# Worked Problems: An Antibody Fv Against a DNA Polymerase Beta Domain Region

The target is a DNA polymerase beta domain protein region from Spirosoma, and the binder is an antibody Fv with a heavy and a light variable domain.

Target sequence: MTDEQFLQAVKRQVCELDPQAEVWLFGSRARGDARDDSDWDFFVLTDKPVNWTYKRQLRDHLYDVGFNTNHIISTIIQSTKDVPFLAATDLYQNVMDEGKRL

Starting design, heavy then light: VH: EVQLVESGGGLVQPGGSLRLSCAASGFTISDVYMHWVRQAPGKGLEWVASIDPESDDTSYADSVKGRFTISADTSKNTAYLQMNSLRAEDTAVYYCARDGHYDEANVDGFAYWGQGTLVTVSS VL: DIQMTQSPSSLSASVGDRVTITCRASQSIGDDLAWYQQKPGKAPKLLIYSAYILLSGVPSRFSGSRSGTDFTLTISSLQPEDFATYYCQQTDFESSTFGQGTKVEIK

Predicted structure:
């Protein structure tokens, strides 16, 4: 599975659970300076309540994609209601500056 | 107003049992996850157990597995911690806590805490 | 269980100082990390959730960051009310683990 096929599989699995979610790749994989063992960092924005149930469901949807590719998937999952508080954080600025919306 | 009130603490001998209650008001416990966290005198925080009252899913710290049981009664809006085979190292203030996912915050951490109830296990 | 190793165990600082507290997870936990403040005789108070986000009403001098499995709480300009013990926590339903705590004392 190519990197592009992997990213599309991640997008599909997130959208299967939450069709309106935004998915961004960020971190070293987005910058192009990743090592072979670097995590694949995804930032997910949703209008749904972000609780342990939602996070578990999302991560379960991504389990097979990560397992089948031997990729370590790391997710940061945030509500659109929190964007006003996120906007000042280094995380959000880095996602918007260097991330790739899928 | 979200409130959590712990009760049932006290002095108990090693090997004894005690049941703690966490009476919740201002929200419905089946909408959130409920937790017990303890703090031994002069020590740090130690997570004890969690429950999803809607599904009755539970989880426990290794130090209490097999001895403690978390439960919830949604009709009384109350969570419980049944503590059996108590040991001296179980001596602590026991806090009931709730995550902050309910309402507008969508908060993963324990945003709401009770004031704690003291359990002393001593001969 | 995941271990959360917090450092330092204590520090002394003056009002106005920049204070940094670190927490290391024994394995990857994503952004499932919270920071708490606790004063003597009181229940802990949540400051930061999802590694980065300040709870409503928490002063903007508090901030959180992550680099891999290393998490940092920063107080940019310490105030008199910030002298307390701080805890990190992995916020996972299956195994919710606290760090050992960091006591911030007045110099």
């Amino acid at each position: 599975m190519t990197d592009e096929q992997f990213l599309q599989a991640v997008k599909r699995q997130v959208c299967e659970l939450d069709p309106q979610a935004e998915v961004w790749l960020f971190g070293s994989r987005a910058r192009g300076d990743a090592r072979d063992d670097s995590d694949w960092d995804f930032f997910v924005l949703t209008d749904k309540p972000v609780n342990w149930t939602y996070k578990r469901q999302l991560r379960d949807h991504l389990y097979d994609v990560g397992f089948n590719t031997n990729h370590i998937i790391s997710t940061i999952i945030q509500s659109t209601k929190d964007v006003p508080f996120l906007a000042a954080t280094d995380l959000y600025q880095n996602v918007m500056d260097e991330g790739k919306r899928l | 107003e979200v409130q959590l009130v712990e009760s049932g603490g006290g002095l108990v001998q090693p090997g004894g049992s005690l049941r703690l209650s966490c009476a919740a008001s201002g929200f419905t416990i089946s909408d959130v996850y409920m937790h017990w966290v303890r703090q031994a005198p002069g020590k740090g925080l130690e997570w004890v157990a969690s429950i999803d009252p809607e599904s009755d899913d539970t989880s426990y710290a290794d130090s209490v597995k097999g001895r403690f049981t978390i439960s919830a009664d949604t009709s009384k809006n109350t969570a419980y911690l049944q503590m059996n085979s108590l040991r001296a190292e179980d001596t602590a203030v026991y806090y009931c806590a709730r995550d902050g996912h309910y309402d507008e915050a969508n908060v993963d951490g324990f945003a709401y805490w009770g004031q704690g109830t003291l359990v002393t296990v001593s001969s | 269980d995941i271990q959360m190793t917090q450092s330092p165990s204590s520090l002394s600082a003056s009002v106005g100082d920049r204070v940094t507290i670190t927490c290391r997870a024994s394995q990857s936990i994503g952004d499932d990390l919270a920071w708490y403040q606790q004063k003597p005789g009181k229940a802990p108070k949540l400051l930061i959730y999802s590694a980065y986000i300040l709870l409503s009403g928490v002063p903007s001098r508090f901030s959180g960051s992550r680099s891999g499995t290393d998490f940092t709480l920063t107080i940019s300009s310490l105030q008199p009310e910030d002298f307390a013990t701080y805890y990190c926590q992995q916020t996972d339903f299956e195994s919710s683990t606290f760090g050992q705590g960091t006591k911030v004392e007045i110099k």

On the target, the site mixes several kinds of surface. Helices carry the basic residues K55 and R59, the acid D82, and the nonpolar residues F85, L86 and L91. Strands supply D41 and the run from I73 to Q78, and loops add F26, D39, V50, I72 and T89. Target W52 and R56 also come up below.

Every structure here is modelled, and every verdict on binding comes from a computed judgment of the interface, not from a measurement. Residues are numbered sequentially along each chain. Each variant is compared with the parent, the best design so far.

## 1. Heavy H35N + light F93L

The parent is the starting design. Heavy H35 sits in CDR-H1 and light F93 in CDR-L3. What happens when the first becomes an asparagine and the second a leucine?

Result: The variant is predicted to bind worse, so the parent stays. The first substitution trades an aromatic imidazole for a smaller amide, and the second trades an aromatic ring for a branched aliphatic chain. Neither the parent nor the variant is placed reliably on the target, so no contact can explain the drop.

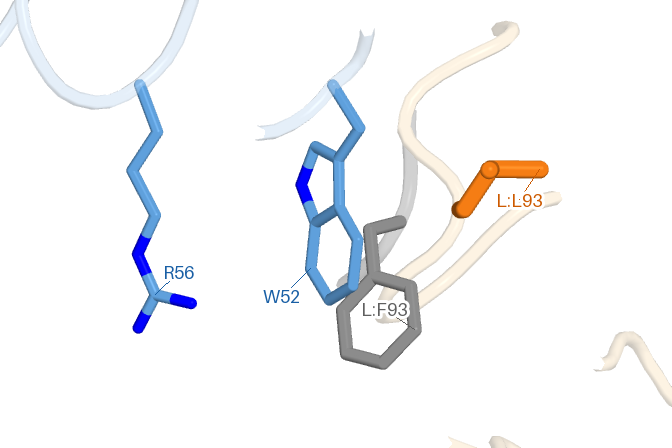
Close-up of light F93L, with the old side chain in gray, the new one in orange, and target residues W52 and R56 in blue. Only one of the repeated predictions is pictured each time, with dashes for its possible hydrogen bonds; the text counts only contacts that most of the models share.

## 2. Light D31N + light I53L

Light D31 is in CDR-L1 and light I53 in CDR-L2. Asparagine keeps the size of aspartate but drops its charge, while leucine is an isomer of isoleucine. Do such mild changes matter?

Result: Predicted binding is essentially unchanged, and the parent is kept. Both substitutions are conservative in size, which may be why little moves. The placement is still unreliable, so this says little about the role of either residue.

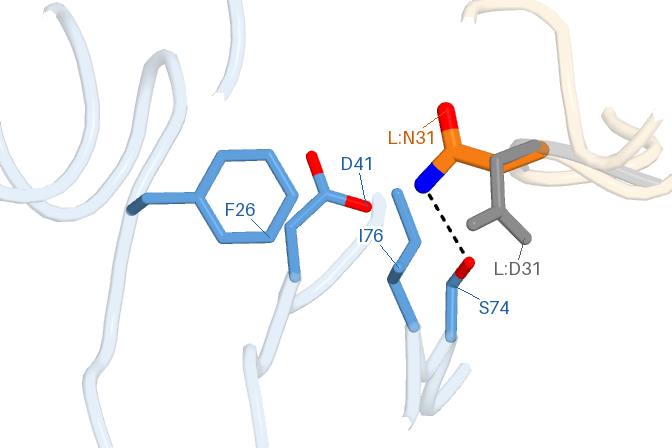
Close-up of light D31N, the old binder laid onto the new pose, with target residues F26, D41, S74 and I76.

## 3. Heavy N106L + light Y52L

Heavy N106 lies in CDR-H3 and light Y52 in CDR-L2. Both become leucine, so one position loses a polar amide and the other an aromatic ring with its hydroxyl. Which way does the prediction go?

Result: The variant is predicted to bind about as well as the parent, which remains in place. Light position 52 stays nonpolar in character, though smaller. With no trustworthy pose before or after, the contacts offer no explanation.

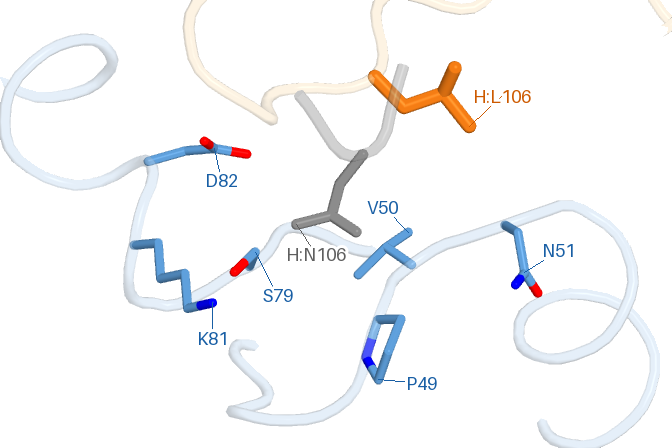
Close-up of heavy N106L, with target residues P49, V50, N51, S79, K81 and D82.

## 4. Heavy D57W + light D32L

Here two acids give way to nonpolar side chains: heavy D57 in CDR-H2 becomes a bulky tryptophan, and light D32 in CDR-L1 becomes leucine. Does the exchange pay?

Result: Predicted binding is reduced, and the parent is unchanged. Two negative charges disappear, which could matter beside a target surface containing K55 and R59. That is only a possibility, because neither pose is dependable and the substitutions are not separated.

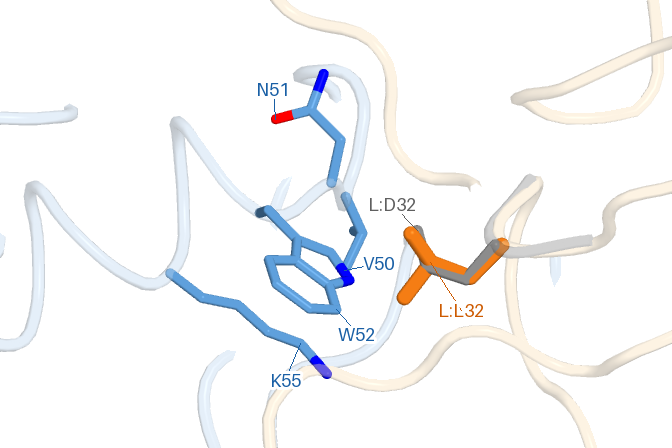
Close-up of light D32L, the old binder laid onto the new pose, with target residues V50, N51, W52 and K55.

## 5. Light G30D + light A51V

Light G30 in CDR-L1 has no side chain, and aspartate gives it a charged one. Light A51 in CDR-L2 grows slightly into valine. What do an added charge and a little added bulk do?

Result: The variant is predicted to bind better and becomes the new parent, carrying both substitutions. The model now shows light D30 against target R59, forming a salt bridge with it, while its side chain also hydrogen-bonds to the backbone of T75. Light V51 makes no lasting contact. An acid meeting a basic residue is a likely contributor, but the pair was not split.

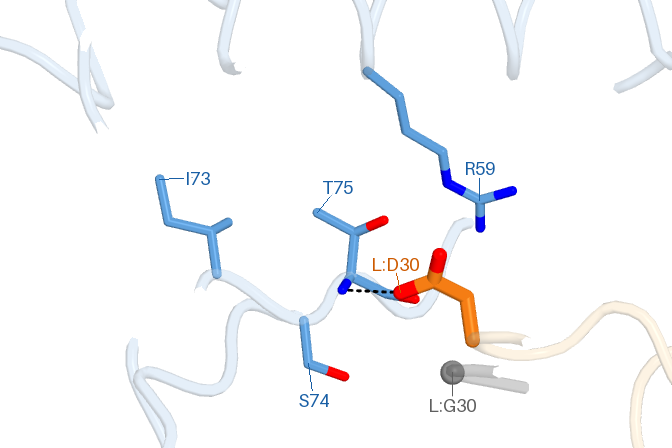
Close-up of light G30D, with target residues R59, I73, S74 and T75.

## 6. Heavy Y33M + light F93E

Heavy Y33 in CDR-H1 becomes methionine, and light F93 in CDR-L3 becomes glutamate. Can the interface do without both rings?

Result: The variant is predicted to bind far worse, so the parent is retained. In the parent, both aromatic residues rest against target W52. In the variant, neither position is reliably placed. Putting a charged glutamate where a ring met W52 probably suits that neighbor poorly, but nothing here separates the effects of the two positions.

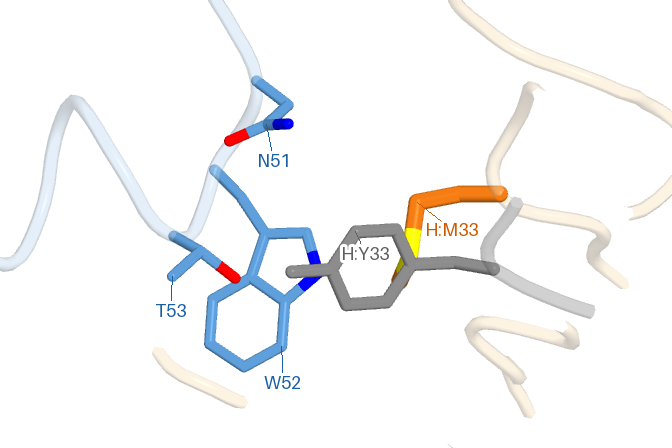
Close-up of heavy Y33M, with target residues N51, W52 and T53.

## 7. Heavy D108Y + light Y49D

An acid leaves one place and appears in another: heavy D108 in CDR-H3 becomes tyrosine, while light Y49, a framework residue, becomes aspartate. Does it matter where the charge sits?

Result: Predicted binding is reduced, and the parent holds. Heavy D108 had formed a salt bridge with target K55, and light Y49 had only grazed target D82. The variant has no dependable contact at either position. Tyrosine carries no negative charge to pair with K55, which plausibly explains part of the loss.

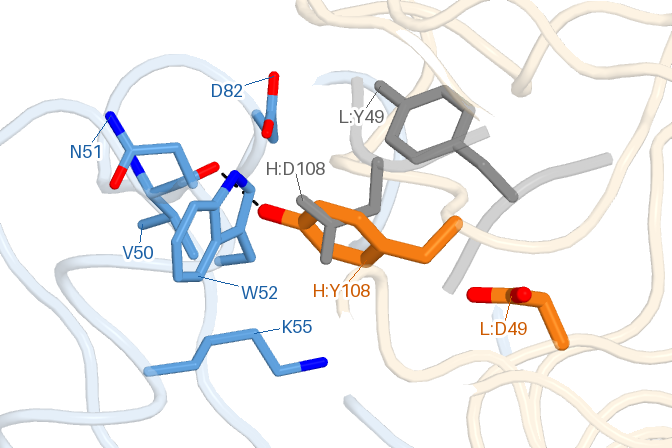
Close-up of heavy D108Y and light Y49D, with target residues V50, N51, W52, K55 and D82.

## 8. Light I53R + light L54W

These neighbors in CDR-L2 both grow. Light I53 becomes a long, positively charged arginine, and light L54 becomes a large aromatic tryptophan. Is there room, and is the chemistry right?

Result: The variant is predicted to bind worse, and the parent stays. Light I53 had been in contact with target Q78, F85 and L86, and light L54 with F85. Those contacts are not reliably kept. A charged arginine is a likely mismatch for a surface that includes F85 and L86, although the tryptophan may share the blame.

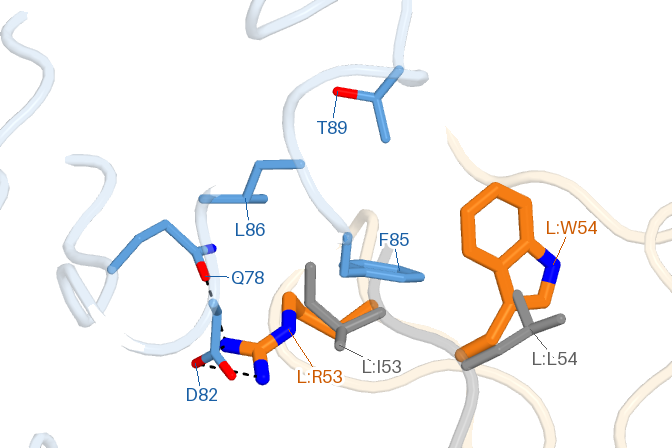
Close-up of light I53R and light L54W, with target residues Q78, D82, F85, L86 and T89.

## 9. Light Y49N + light D92F

Light Y49 in the framework shrinks to asparagine, while light D92 in CDR-L3 trades its charge for an aromatic ring. How does the design respond?

Result: Predicted binding is reduced, so nothing is carried forward. The parent's light Y49 only grazes target D82, and its light D92 lies against W52. Neither new side chain is reliably placed. A ring near W52 might look attractive, yet the prediction falls, and the contacts do not say why.

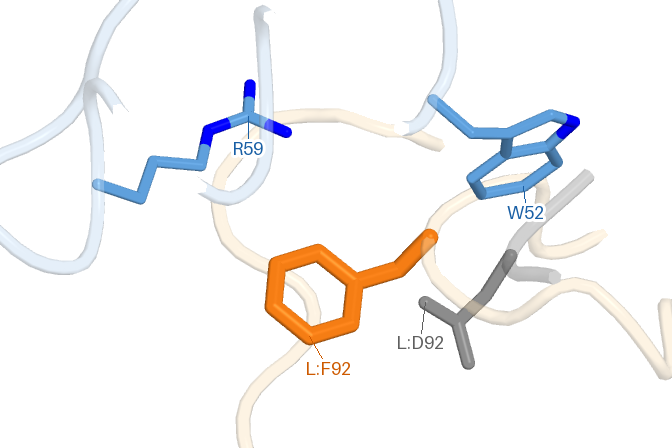
Close-up of light D92F, with target residues W52 and R59.

## 10. Heavy D108I + light F93S

Heavy D108 in CDR-H3 becomes nonpolar isoleucine, and light F93 in CDR-L3 becomes small, polar serine. What does the interface lose or gain?

Result: The variant is predicted to bind worse, and the parent remains. The salt bridge from heavy D108 to target K55 and the contact of light F93 with target W52 are no longer reliably present. Isoleucine cannot pair with a lysine's charge, so the lost salt bridge is a reasonable suspect, though not an isolated one.

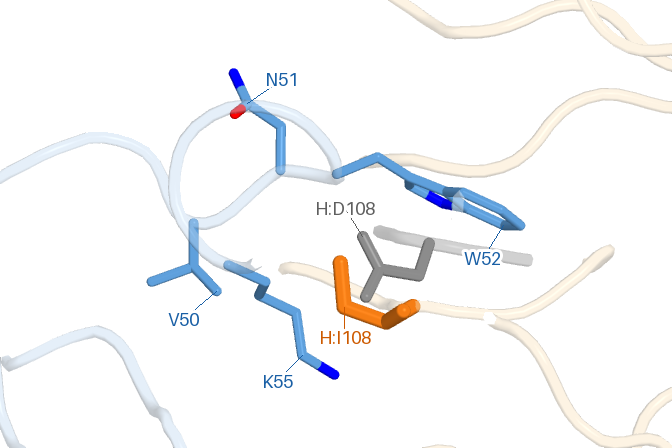
Close-up of heavy D108I, with target residues V50, N51, W52 and K55.

## 11. Heavy Y33D + heavy H101Y

Heavy Y33 in CDR-H1 swaps its ring for an acid, and heavy H101 in CDR-H3 becomes the larger aromatic tyrosine. Do the two changes help or hurt together?

Result: The variant is predicted to bind far better and becomes the new parent with both substitutions. The edited residues do not obviously earn this. Heavy D33 gives up the contact with target W52 without a lasting replacement, and heavy Y101 just brushes K81 and D82. The visible gains are on the light chain: D30 now rests against target T75, S50 hydrogen-bonds to Q78, and R66 lies against S74. Why they appear is not clear from the contacts.

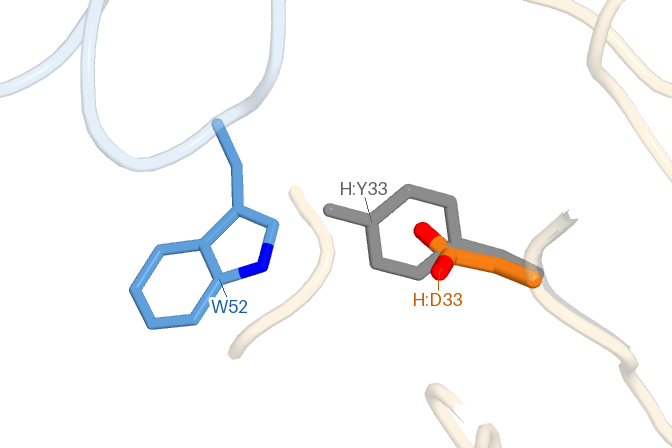
Close-up of heavy Y33D, the old binder laid onto the new pose, with target residue W52.

## 12. Heavy Y102P + light E94D

Heavy Y102 in CDR-H3 becomes proline, exchanging a large aromatic side chain for a small ring. Light E94 in CDR-L3 becomes aspartate, one carbon shorter with the same charge. Is either change tolerated?

Result: Predicted binding is greatly reduced, and the parent is kept. Heavy position 102 has no lasting target contact before or after. Light E94 lay against target W52, whereas D94 forms a salt bridge with R56. Meanwhile light D30 loses its hydrogen bond to T75, S50 its hydrogen bond to Q78, and I53 its contact with Q78. The new salt bridge evidently does not offset these losses in the prediction.

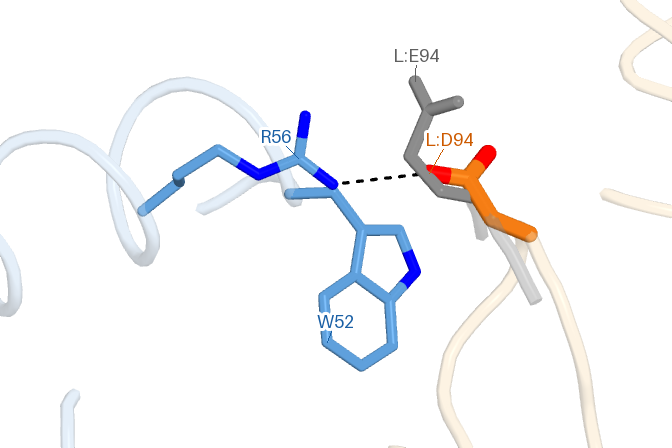
Close-up of light E94D, with target residues W52 and R56.

## 13. Heavy D57S + light D32S

Two acids, heavy D57 in CDR-H2 and light D32 in CDR-L1, become small, uncharged, polar serines. Does losing the charges weaken the design?

Result: The variant is predicted to bind better, and both substitutions pass into the new parent. Heavy position 57 has no lasting target contact in either model. Light D32 had salt bridges with target K55 and R59, while S32 only skims K55. The contacts point the other way, so they do not explain the gain. A modelled salt bridge is no guarantee of better predicted binding.

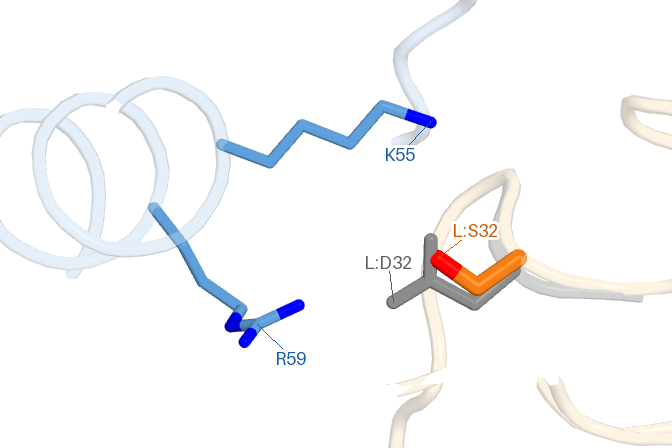
Close-up of light D32S, with target residues K55 and R59.

## 14. Heavy Y102P + light S32D

Light S32D restores the aspartate that the parent has just replaced in CDR-L1. Heavy Y102P again puts proline in CDR-H3. Where does this combination land?

Result: The variant is predicted to bind far worse, so the parent is retained. Light D32 regains a salt bridge with target R59, but light D30 loses its contact with T75 and its hydrogen bonds to that residue's side chain and backbone. Two nearby acids may compete for the same basic surface, though heavy Y102P could be equally responsible.

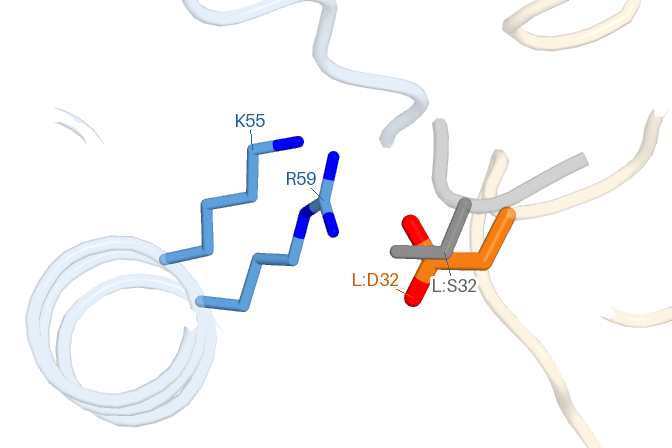
Close-up of light S32D, with target residues K55 and R59.

## 15. Light S32D + light T91Y

The same aspartate returns to CDR-L1, this time with light T91 in CDR-L3 enlarged to an aromatic tyrosine. Does the new partner change the picture?

Result: Predicted binding is greatly reduced, and the parent stands. On paper the contacts look richer: light D32 forms salt bridges with target K55 and R59, and light Y91 lies against W52. The contacts therefore do not account for the fall.

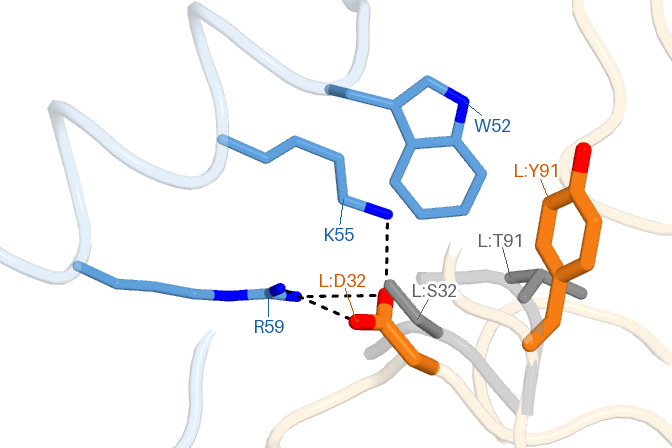
Close-up of light S32D and light T91Y, with target residues W52, K55 and R59.

## 16. Heavy Y102P + light E94D

This pair has appeared before, but the parent now also carries heavy D57S and light D32S. Does the new background alter the answer?

Result: The variant is predicted to bind far worse, and the parent is unchanged. Heavy position 102 again lacks a lasting contact, and light D94 merely skims target W52, which E94 did not steadily touch. Elsewhere, heavy A105 loses its contact with target F85. That lost nonpolar contact may contribute, but it seems small for so large a drop.

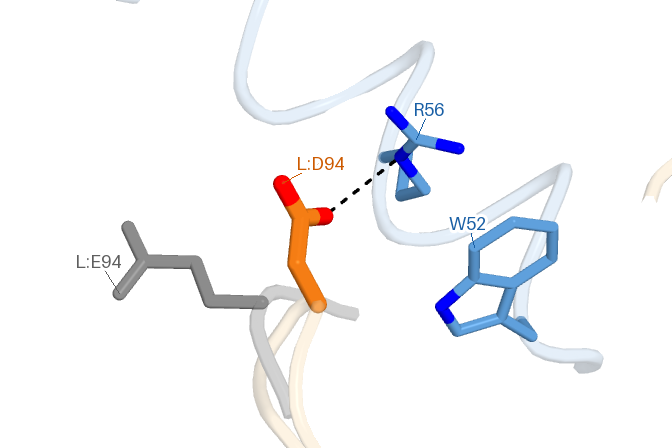
Close-up of light E94D, the old binder laid onto the new pose, with target residues W52 and R56.

## 17. Light Y52T + light I53P

Both positions are in CDR-L2. Light Y52 shrinks to polar threonine, and light I53 becomes proline. How much does this stretch of the loop matter?

Result: The variant is predicted to bind far worse, and the parent remains. Light Y52 had rested against target I76 and L91, and light I53 against Q78 and L91. The variant is not placed reliably. Smaller side chains probably cover the nonpolar I76 and L91 less well, but the share of each substitution is unknown.

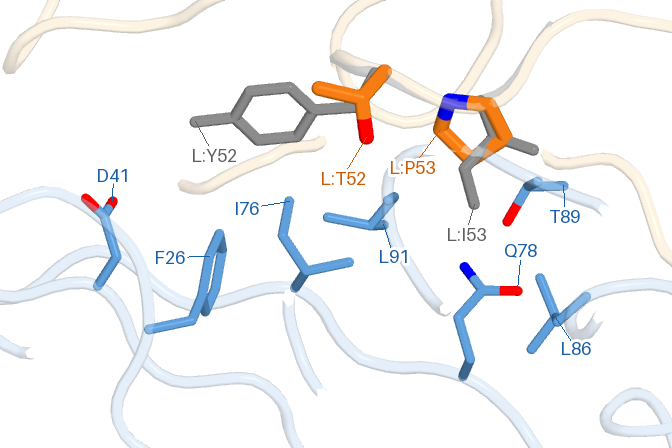
Close-up of light Y52T and light I53P, the variant laid onto the earlier design's pose, with target residues F26, D41, I76, Q78, L86, T89 and L91.

## 18. Light T91Y + light E94D

Two CDR-L3 positions change: threonine 91 becomes a large tyrosine, and glutamate 94 a shorter aspartate. Can residues away from the target still matter?

Result: Predicted binding is greatly reduced, and the parent is kept. Neither position has a lasting target contact before or after, so the contacts leave the result unexplained.

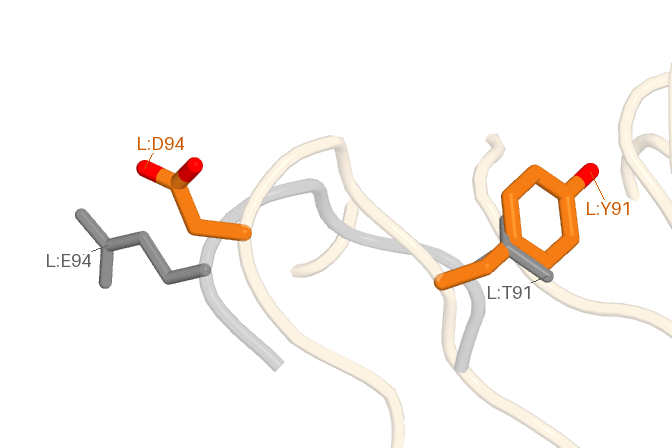
Close-up of light T91Y and light E94D, the old binder laid onto the new pose, with no target residue close enough to be drawn.

## The best design

The best design is the variant from problem 13. It carries heavy Y33D, H101Y and D57S with light G30D, D32S and A51V. It is predicted to bind far better than the starting design, and its modelled interface is confident.

Final design, heavy then light: VH: EVQLVESGGGLVQPGGSLRLSCAASGFTISDVDMHWVRQAPGKGLEWVASIDPESDSTSYADSVKGRFTISADTSKNTAYLQMNSLRAEDTAVYYCARDGYYDEANVDGFAYWGQGTLVTVSS VL: DIQMTQSPSSLSASVGDRVTITCRASQSIDDSLAWYQQKPGKAPKLLIYSVYILLSGVPSRFSGSRSGTDFTLTISSLQPEDFATYYCQQTDFESSTFGQGTKVEIK

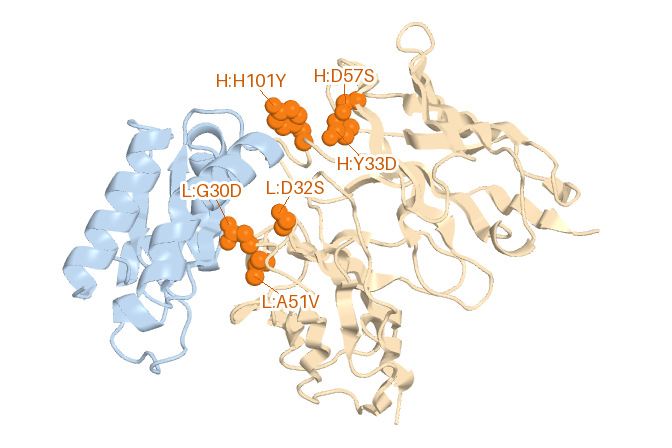
The whole final complex, target in pale blue and binder in pale orange, with the side chains that differ from the start as orange spheres.

## What this target wants from a binder

The predictions favor acids facing the basic helix. Heavy D108 and light D31 both form salt bridges with target K55, and replacing D108 with tyrosine or isoleucine came with worse predictions, each time beside another change. Light D31N was neutral, but only in the early, unreliable pose. More acid is not always better: at light 32, serine is favored, and both returns to aspartate scored far worse in company.

Along the target strand, light D30 hydrogen-bonds to T75, and light S50 to Q78. Light R66 pairs with D41.

Light 52 and 53 call for nonpolar or aromatic bulk against I76 and L91. Leucine was tolerated early at each, whereas arginine at 53, and threonine and proline together, did poorly. Heavy E104 and A105 lie against F85, though neither was varied. Heavy N106 uses its backbone to hydrogen-bond to D82, so its side chain may be freer to change.

The predictions advise against heavy Y102P, light E94D and light T91Y, which appeared only in far worse variants, always in pairs. They also favor keeping light F93 and Y49, since every replacement tried there accompanied a decline.